# Designing a minibinder against a Boletales chorismate mutase domain-containing protein

The target is a chorismate mutase domain-containing protein from Boletales, possibly just one domain of it.

Target sequence: MFSAHYLFATLHLWIAVARGSSTSDSCYYIPLPDLPVSKDNRTVPWGEPTIKYSDGTTCCSSLDQIRNELDAIDSQLLQLLSIRAAYVGEATRFKPTESSVNVPSRNQEVNQGAIDGAPAVHLPQVVAKMVFESIVNSSILFEECIFNAYDYDMDLCSD

Starting binder sequence: GETEAQKEARKASTTASLATSMQQAKERHAKEIARLQRKIAKTEGESGDQAKIAKLQKRIADNTGDHQKNIVDYKKLIQATLDE

Backbone model:
Amino acid sequence: MFSAHYLFATLHLWIAVARGSSTSDSCYYIPLPDLPVSKDNRTVPWGEPTIKYSDGTTCCSSLDQIRNELDAIDSQLLQLLSIRAAYVGEATRFKPTESSVNVPSRNQEVNQGAIDGAPAVHLPQVVAKMVFESIVNSSILFEECIFNAYDYDMDLCSD
Amino acid sequence: GETEAQKEARKASTTASLATSMQQAKERHAKEIARLQRKIAKTEGESGDQAKIAKLQKRIADNTGDHQKNIVDYKKLIQATLDE
Repeated sequence: MFSAHYLFATLHLWIAVARGSSTSDSCYYIPLPDLPVSKDNRTVPWGEPTIKYSDGTTCCSSLDQIRNELDAIDSQLLQLLSIRAAYVGEATRFKPTESSVNVPSRNQEVNQGAIDGAPAVHLPQVVAKMVFESIVNSSILFEECIFNAYDYDMDLCSD
Repeated sequence: GETEAQKEARKASTTASLATSMQQAKERHAKEIARLQRKIAKTEGESGDQAKIAKLQKRIADNTGDHQKNIVDYKKLIQATLDE
């Protein structure tokens, strides 16, 4: 299991890889621009590589290379979500009722915070919005399950 | 900036998400209350243990109080979005 320290150091290395100042920058903000549908079958790869590593080299020359990088990133995302879920589950111990695990104002703060913070890390706001809405909504279900599992054990013990 | 059309689309998206979350919360609450009410009825029909029934009634009251607070919060968030 990766420590929080190791995960933060790994994430810093990934932050250095994206740059852009172009029409595609508008795709990083919500609402998405209303662009006409492209008419072309493009020769691939089209355009220029957009990812620069901290040592100045660029990515990427193939879909296989991209998929390998994504597989590594997705492994780290799973680990971060696991840690987040553990703290979410821990939070239920401070909640007196099933309904109290859901805190709508806090949920909105988290979602809006992700949207507002996305530009500073060059994350598309549509990704921040949809991903964090899913994280928050699924966390409510998880917290209710944790809350009810304890209550079910108490009912079994009560007679 | 955000155009007027973009602003109205964002407000509609946010209020729809909040309304869905509020409806889901209502459904979860109704289900839990029904579960607890069935436990009360079972206890009444079997032991009639008044201490157990009182504990279950308190759980219903406390859960409903927190639920109503959440419903108020959803409505406040929806109204704040509409007022933008």

All structures and binding effects described here come from computation, not from experiment.

## Round 1: arginine 35 to glutamate, arginine 59 to glutamine, asparagine 63 to leucine

With these mutations, the binder's predicted hold on the target is far looser, and no reliable pose emerges. The starting design remains the incumbent.

In that design, Arg35 on helix 1 and Arg59 on helix 2 form salt bridges with the target's Asp151, and Arg59 also reaches its Asp155. Binder Asn63 hydrogen-bonds to target Ser99. Removing positive charge beside an acidic loop and replacing a polar contact with leucine could both hurt, but their effects cannot be separated.

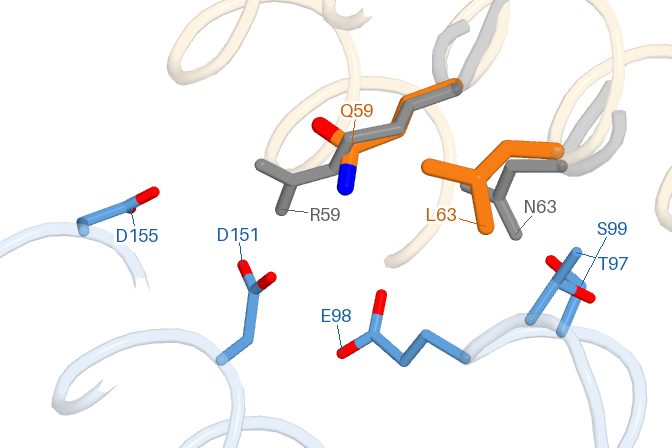
Leucine 63 and glutamine 59, laid onto the earlier pose near target Ser99, Asp151 and Asp155, with old side chains gray, new ones orange and target residues blue. In every panel, a dashed line is a polar contact in that particular model; some don't hold up in repeat predictions, and the text doesn't count them.

## Round 2: serine 17 to aspartate, arginine 28 to histidine, aspartate 66 to alanine, asparagine 70 to aspartate

Predicted affinity falls sharply relative to the incumbent, and the complex cannot be modelled with confidence.

Binder Arg28 normally pairs with target Glu144, which the shorter, mostly neutral histidine is unlikely to match. Binder Asp66 hydrogen-bonds to target Thr97, and Asn70 to the target backbone at Ser99 and Asn102. Alanine has no polar group, and aspartate lacks asparagine's hydrogen-bond donor. The new Asp17 may also repel target Glu133.

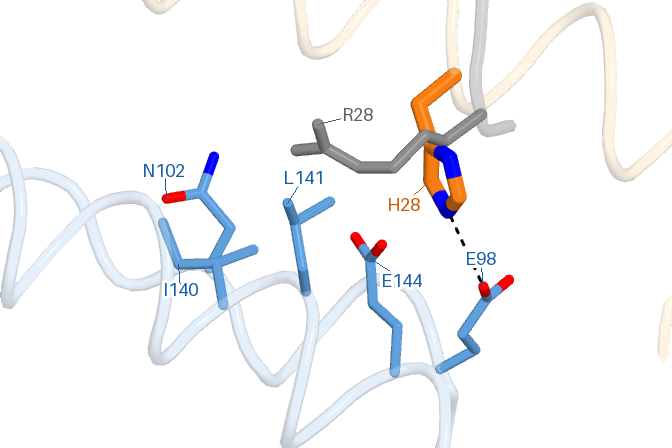
Arginine 28 to histidine, with target Ile140, Leu141 and Glu144.

## Round 3: arginine 59 to lysine

This variant shows essentially no change in predicted affinity, so the incumbent stays.

Binder Lys59 keeps the salt bridge to target Asp151 but loses the one to Asp155. Elsewhere, binder Ser13 gains a hydrogen bond to target Lys129. Arginine's broader charged group appears dispensable here.

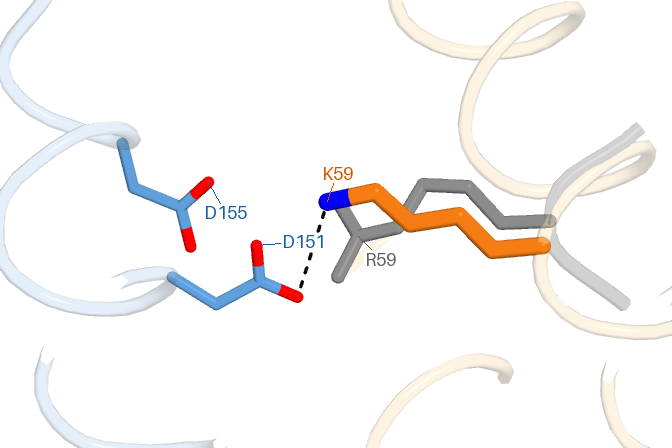
Arginine 59 to lysine, with target Asp151 and Asp155.

## Round 4: leucine 18 to proline

The modelled grip becomes much looser, with no dependable pose, and the mutation is dropped.

Binder Leu18 only grazes target Gln108, so the lost contact explains little. It does, however, sit within helix 1. Proline lacks the backbone amide hydrogen that a helix uses, and probably distorts the scaffold.

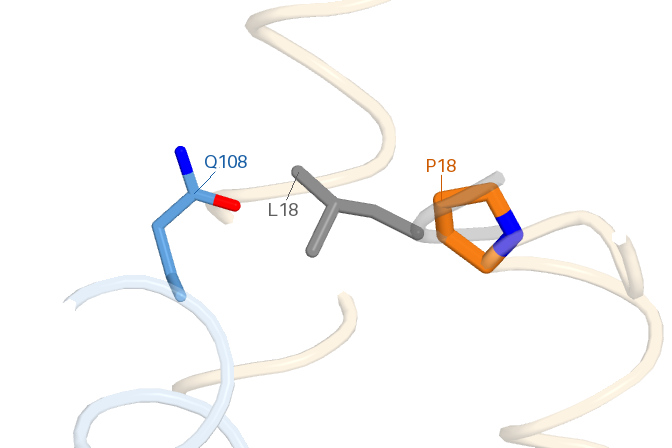
Leucine 18 to proline, with target Gln108.

## Round 5: arginine 10 to lysine, arginine 59 to lysine, asparagine 63 to aspartate

Computed affinity increases, and this variant becomes the incumbent, carrying all three mutations forward.

Binder Lys10 rests against target Ile30, where arginine made no steady contact. Binder Asp63 retains the contacts with target Thr97 and Ser99 and adds a hydrogen bond to the backbone of Glu98. A carboxylate accepts bonds from backbone amides well, which may outweigh the nearby negative charge of Glu98.

Binder Lys59 now only brushes target Asp151. Elsewhere, binder Ser17 gains a hydrogen bond to target Glu133, and binder Arg28 packs against target Ile140. Since Lys59 alone was neutral, positions 10 and 63 are the likelier contributors, though neither is isolated.

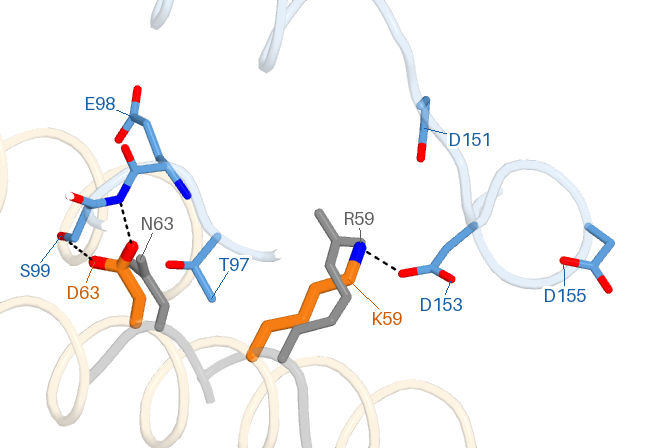
Asparagine 63 to aspartate and arginine 59 to lysine, with target Thr97, Glu98, Ser99 and Asp151.

## Round 6: lysine 42 to asparagine, aspartate 66 to serine, asparagine 70 to serine

The result is a large predicted loss in affinity, without a credible pose. The incumbent is unchanged.

Binder Lys42 has no steady partner, so suspicion falls on Asp66 and Asn70, which hydrogen-bond to the target loop running from Thr97 to Asn102. Serine is also polar, but may be too short to reach the same atoms.

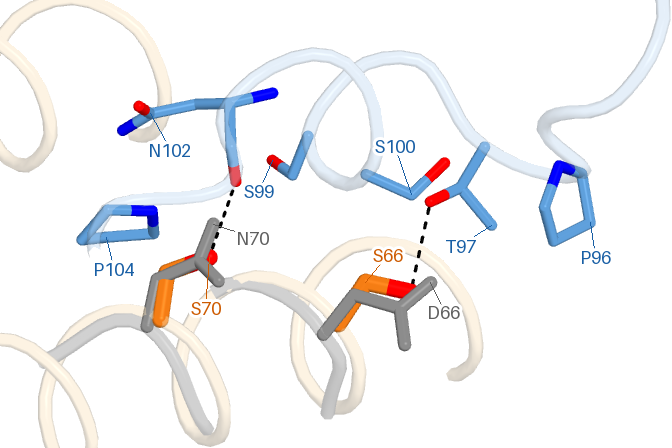
Aspartate 66 and asparagine 70 to serine, with target Thr97, Ser99, Ser100 and Asn102.

## Round 7: lysine 39 to leucine, lysine 55 to asparagine, aspartate 62 to leucine, aspartate 63 to serine

The binder is predicted to hold far more loosely and has no well-defined placement, so these mutations are discarded.

Binder Lys39 and Asp62 make only marginal contacts, and Lys55 has no steady one. Binder Asp63, by contrast, bonds to target Glu98 and Ser99, a network that serine probably cannot reproduce. Losing two lysines may also weaken attraction to the acidic target.

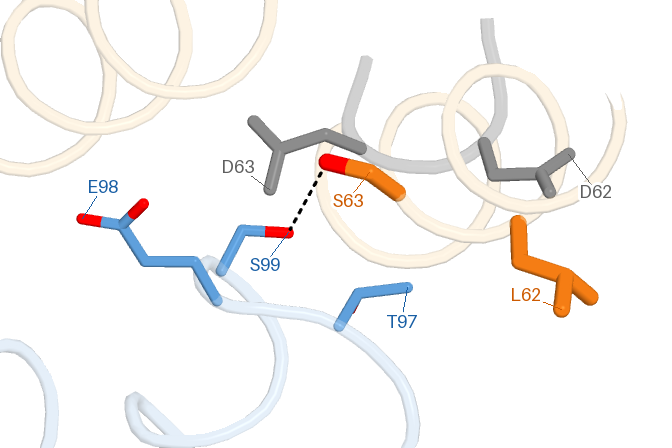
Aspartate 63 to serine and aspartate 62 to leucine, with target Thr97, Glu98 and Ser99.

## Round 8: glutamine 6 to isoleucine

Predicted affinity is roughly maintained, and the incumbent keeps its glutamine.

Near the start of helix 1, both side chains lie against target Pro31. This contact seems to need only some carbon surface, with no reward for extra hydrophobicity.

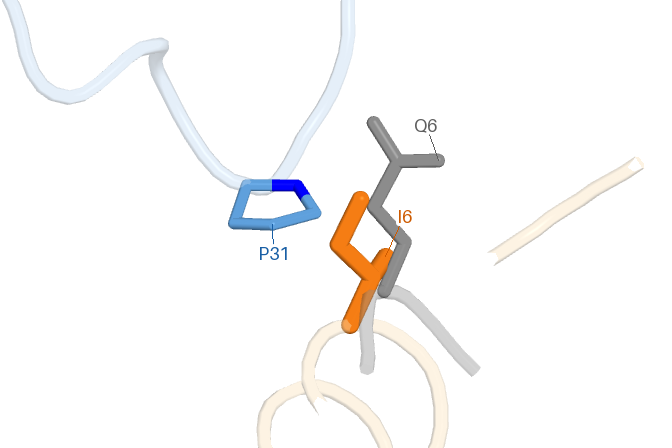
Glutamine 6 to isoleucine, with target Pro31.

## Round 9: lysine 10 to arginine, serine 17 to leucine, leucine 18 to glutamine

This variant brings a loss in computed affinity and is set aside.

Binder Arg10 gives up the packing against target Ile30. Leucine cannot replace binder Ser17's hydrogen bonds to target Lys129 and Glu133, and merely skims Glu133 and Asn137. Binder Gln18 loses a faint touch on target Gln108, and Arg28 leaves target Ile140. New packing between binder Asp66 and target Ser99 apparently does not compensate.

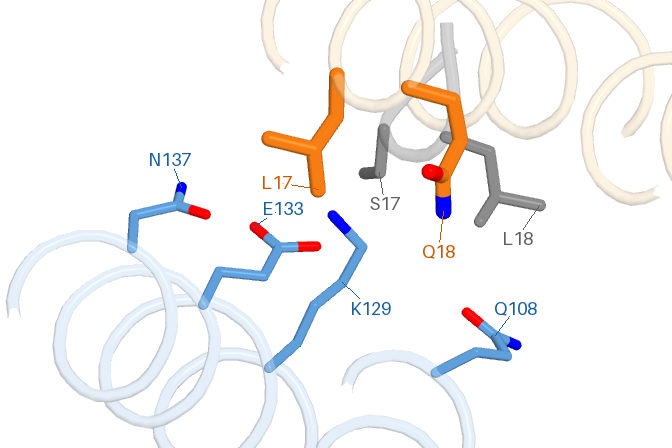
Serine 17 to leucine and leucine 18 to glutamine, with target Gln108, Lys129, Glu133 and Asn137.

## Round 10: arginine 35 to asparagine

The predicted hold is neither tighter nor looser, and the incumbent stands.

By now binder Arg35 has lost its original salt bridge and just grazes target Asn148. Asparagine makes no steady contact, so little is given up. A residue's role can shift as the design around it changes.

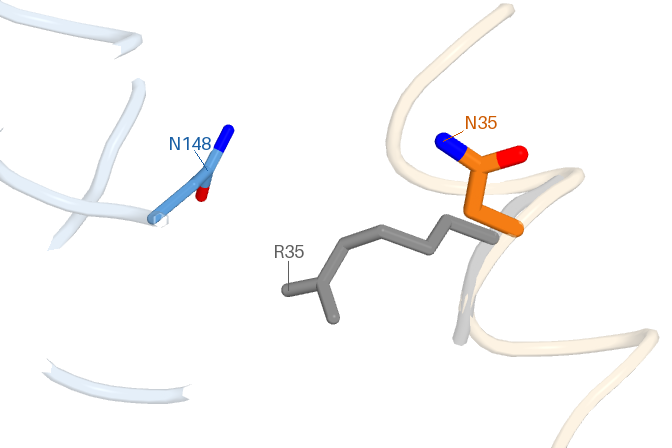
Arginine 35 to asparagine, with target Asn148.

## Round 11: lysine 52 to methionine, aspartate 66 to arginine, tyrosine 74 to phenylalanine

Modelled affinity drops steeply against the incumbent, and no trustworthy pose remains.

Binder Lys52 has no steady target contact. Arginine at 66 puts a long, positive side chain where aspartate fitted against target Thr97 and Ser100. Phenylalanine could preserve binder Tyr74's packing on target Pro104, but lacks the hydroxyl for its bond to Asn102. Either change could be costly.

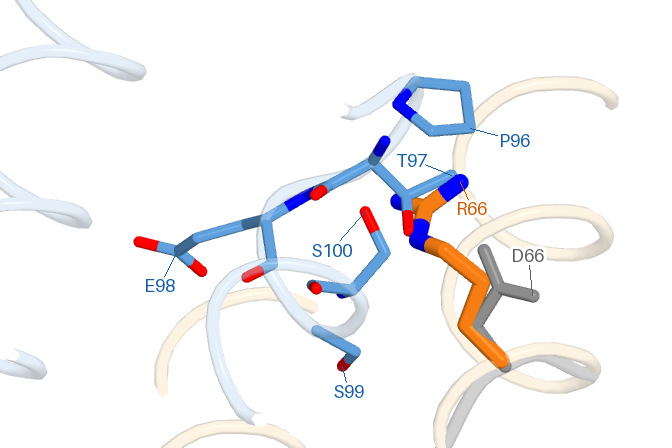
Aspartate 66 to arginine, laid onto the earlier pose, with target Thr97, Ser99 and Ser100.

## Round 12: glutamine 6 to threonine, serine 17 to glutamate, glutamate 32 to asparagine, leucine 77 to histidine

The prediction is a large loss in affinity, so the incumbent is retained.

Binder Thr6 still touches target Pro31, and Asn32 trades charge repulsion for a hydrogen bond with target Glu98. Binder Glu17 gains a salt bridge to target Lys129 but sits near the like-charged Glu133. Binder His77 hydrogen-bonds to target Gln108 while losing leucine's packing on Pro104. The repulsion and lost packing may outweigh the new bonds, though the contacts do not clearly explain so large a drop.

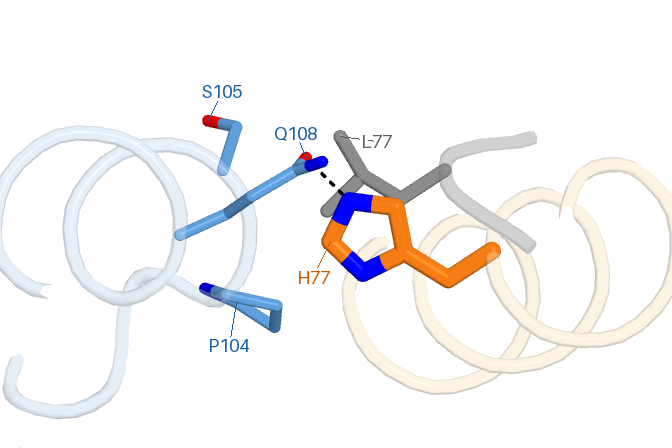
Leucine 77 to histidine, with target Pro104, Ser105 and Gln108.

## Round 13: aspartate 63 to serine, histidine 67 to alanine, leucine 77 to phenylalanine

Binding is expected to be far looser, and the binder finds no convincing pose. Nothing is carried forward.

As in round 7, serine replaces the binder aspartate that bonds to target Glu98 and Ser99. Alanine removes binder His67's light touch on Ser99, and phenylalanine may be too bulky for leucine's place against target Pro104 and Gln108. The repeat casts suspicion on Ser63 without isolating it.

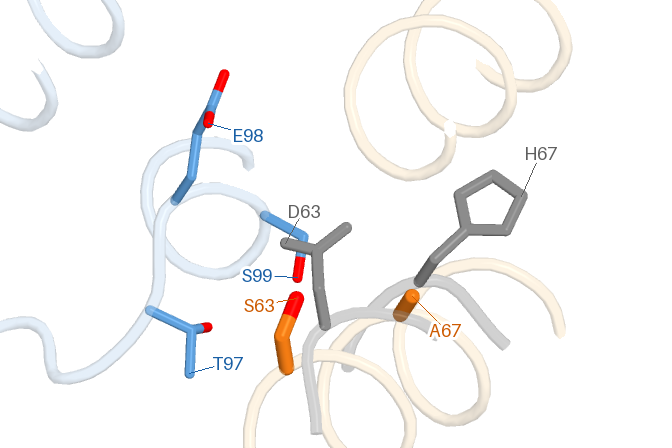
Aspartate 63 to serine and histidine 67 to alanine, with target Thr97, Glu98 and Ser99.

## Round 14: lysine 10 to isoleucine, serine 17 to isoleucine, arginine 35 to leucine, aspartate 73 to asparagine

Predicted affinity decreases greatly, leaving the pose uncertain and the incumbent in place.

Isoleucine at binder position 17 cannot hydrogen-bond to target Lys129 or Glu133. The mutations also alter binder Lys10's contact with target Ile30 and binder Asp73's with target Pro104. Position 35 tolerated asparagine, but that does not clear leucine.

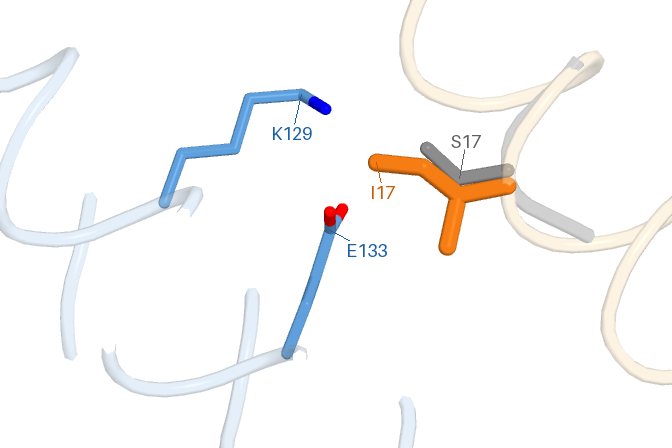
Serine 17 to isoleucine, laid onto the earlier pose, with target Lys129 and Glu133.

## Round 15: lysine 55 to arginine, aspartate 66 to leucine, leucine 77 to arginine

This variant suffers a large loss in computed affinity, has no reliable pose and is not kept.

Binder position 55 has no steady partner in the incumbent. Leucine at 66 cannot hydrogen-bond to target Thr97, while arginine at 77 brings charge to a nonpolar contact with target Pro104. Every replacement of Asp66 so far accompanies a large predicted loss, always alongside other mutations.

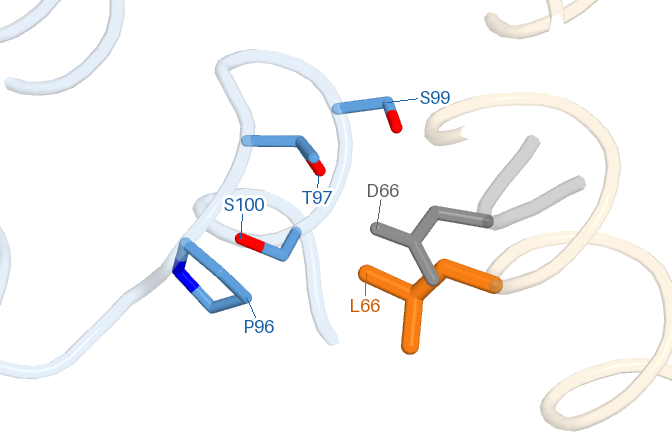
Aspartate 66 to leucine, with target Pro96, Thr97, Ser99 and Ser100.

## Round 16: glutamate 32 to tyrosine

The predicted hold becomes far tighter, and this variant is the new incumbent.

Binder Glu32, on helix 1, pressed against target Glu98, bringing two negative charges together. Tyrosine keeps the packing and removes the repulsion, which probably explains the gain despite binder Arg28 losing contact with target Ile140. Asparagine also removed this charge in round 12, but other mutations may have masked any benefit, so the ring's own contribution is unknown.

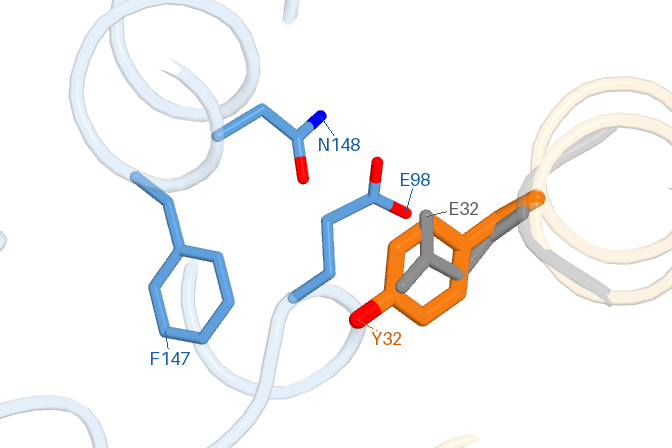
Glutamate 32 to tyrosine, with target Glu98, Phe147 and Asn148.

## Round 17: alanine 54 to lysine, lysine 55 to arginine, glycine 65 to proline, leucine 82 to glutamate

Modelled affinity increases, and all four helix 2 mutations pass into the incumbent.

Binder Lys55 had come to brush target Asp155, whereas Arg55 forms a salt bridge with Asp153. This is a plausible source of the gain, and suggests that the other mutations drove the loss in round 15. Binder Lys54, Pro65 and Glu82 make no steady target contacts, so any contribution from them is probably indirect. Proline is tolerated here, unlike at position 18.

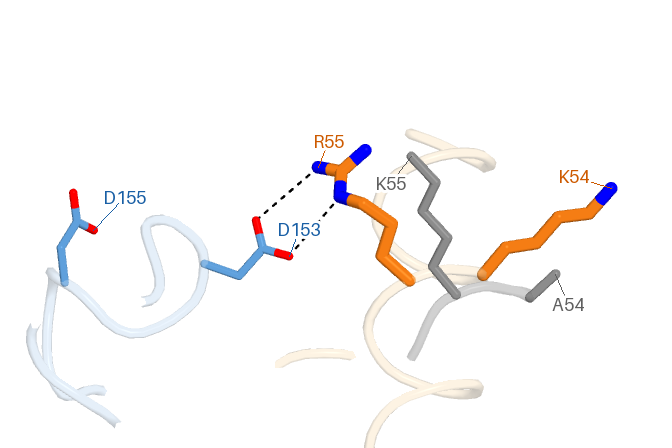
Lysine 55 to arginine and alanine 54 to lysine, with target Asp153 and Asp155.

## The best design

The round 17 variant is the best overall, with a confidently modelled interface and far stronger predicted binding than the start. It carries Lys10, Tyr32, Lys54, Arg55, Lys59, Asp63, Pro65 and Glu82.

Final binder sequence: GETEAQKEAKKASTTASLATSMQQAKERHAKYIARLQRKIAKTEGESGDQAKIKRLQKKIADDTPDHQKNIVDYKKLIQATEDE

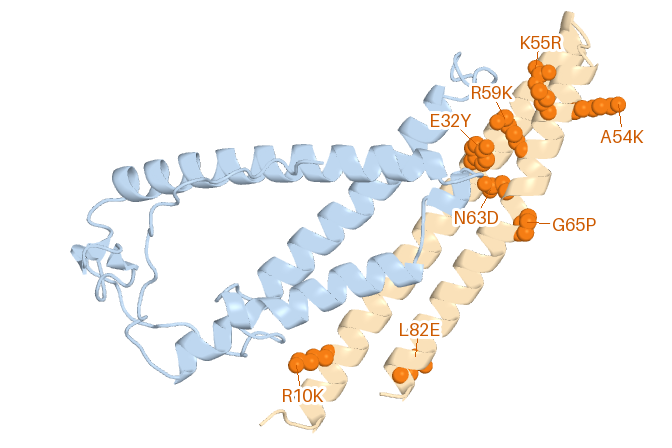
The final complex, with the target pale blue, the binder pale orange and side chains that differ from the start as orange spheres.

## What this target wants from a binder

The predictions favor precise polar contacts from helix 2 to the target stretch from Thr97 to Asn102, supplied by binder Asp63, Asp66, Asn70 and Tyr74. Binder Asp73, Tyr74 and Leu77 then pack against target Pro104. Support for these positions comes from combined mutations, so their individual weights are uncertain.

On helix 1, the clearest preference is for uncharged tyrosine over glutamate at position 32, facing target Glu98. The models also favor a small, polar Ser17 by target Lys129 and Glu133, and Lys10 against target Ile30. Positive side chains suit the target's acidic residues: binder Arg28 pairs with Glu144, Arg38 with Asp159, Arg55 with Asp153 and Lys59 with Asp151. Binder positions 6 and 35 allow some freedom.

The predictions argue against glutamate at binder position 32, proline at 18, larger or charged residues at 17, replacing Leu77, and shortening or stripping the polar side chains at 63, 66 and 70.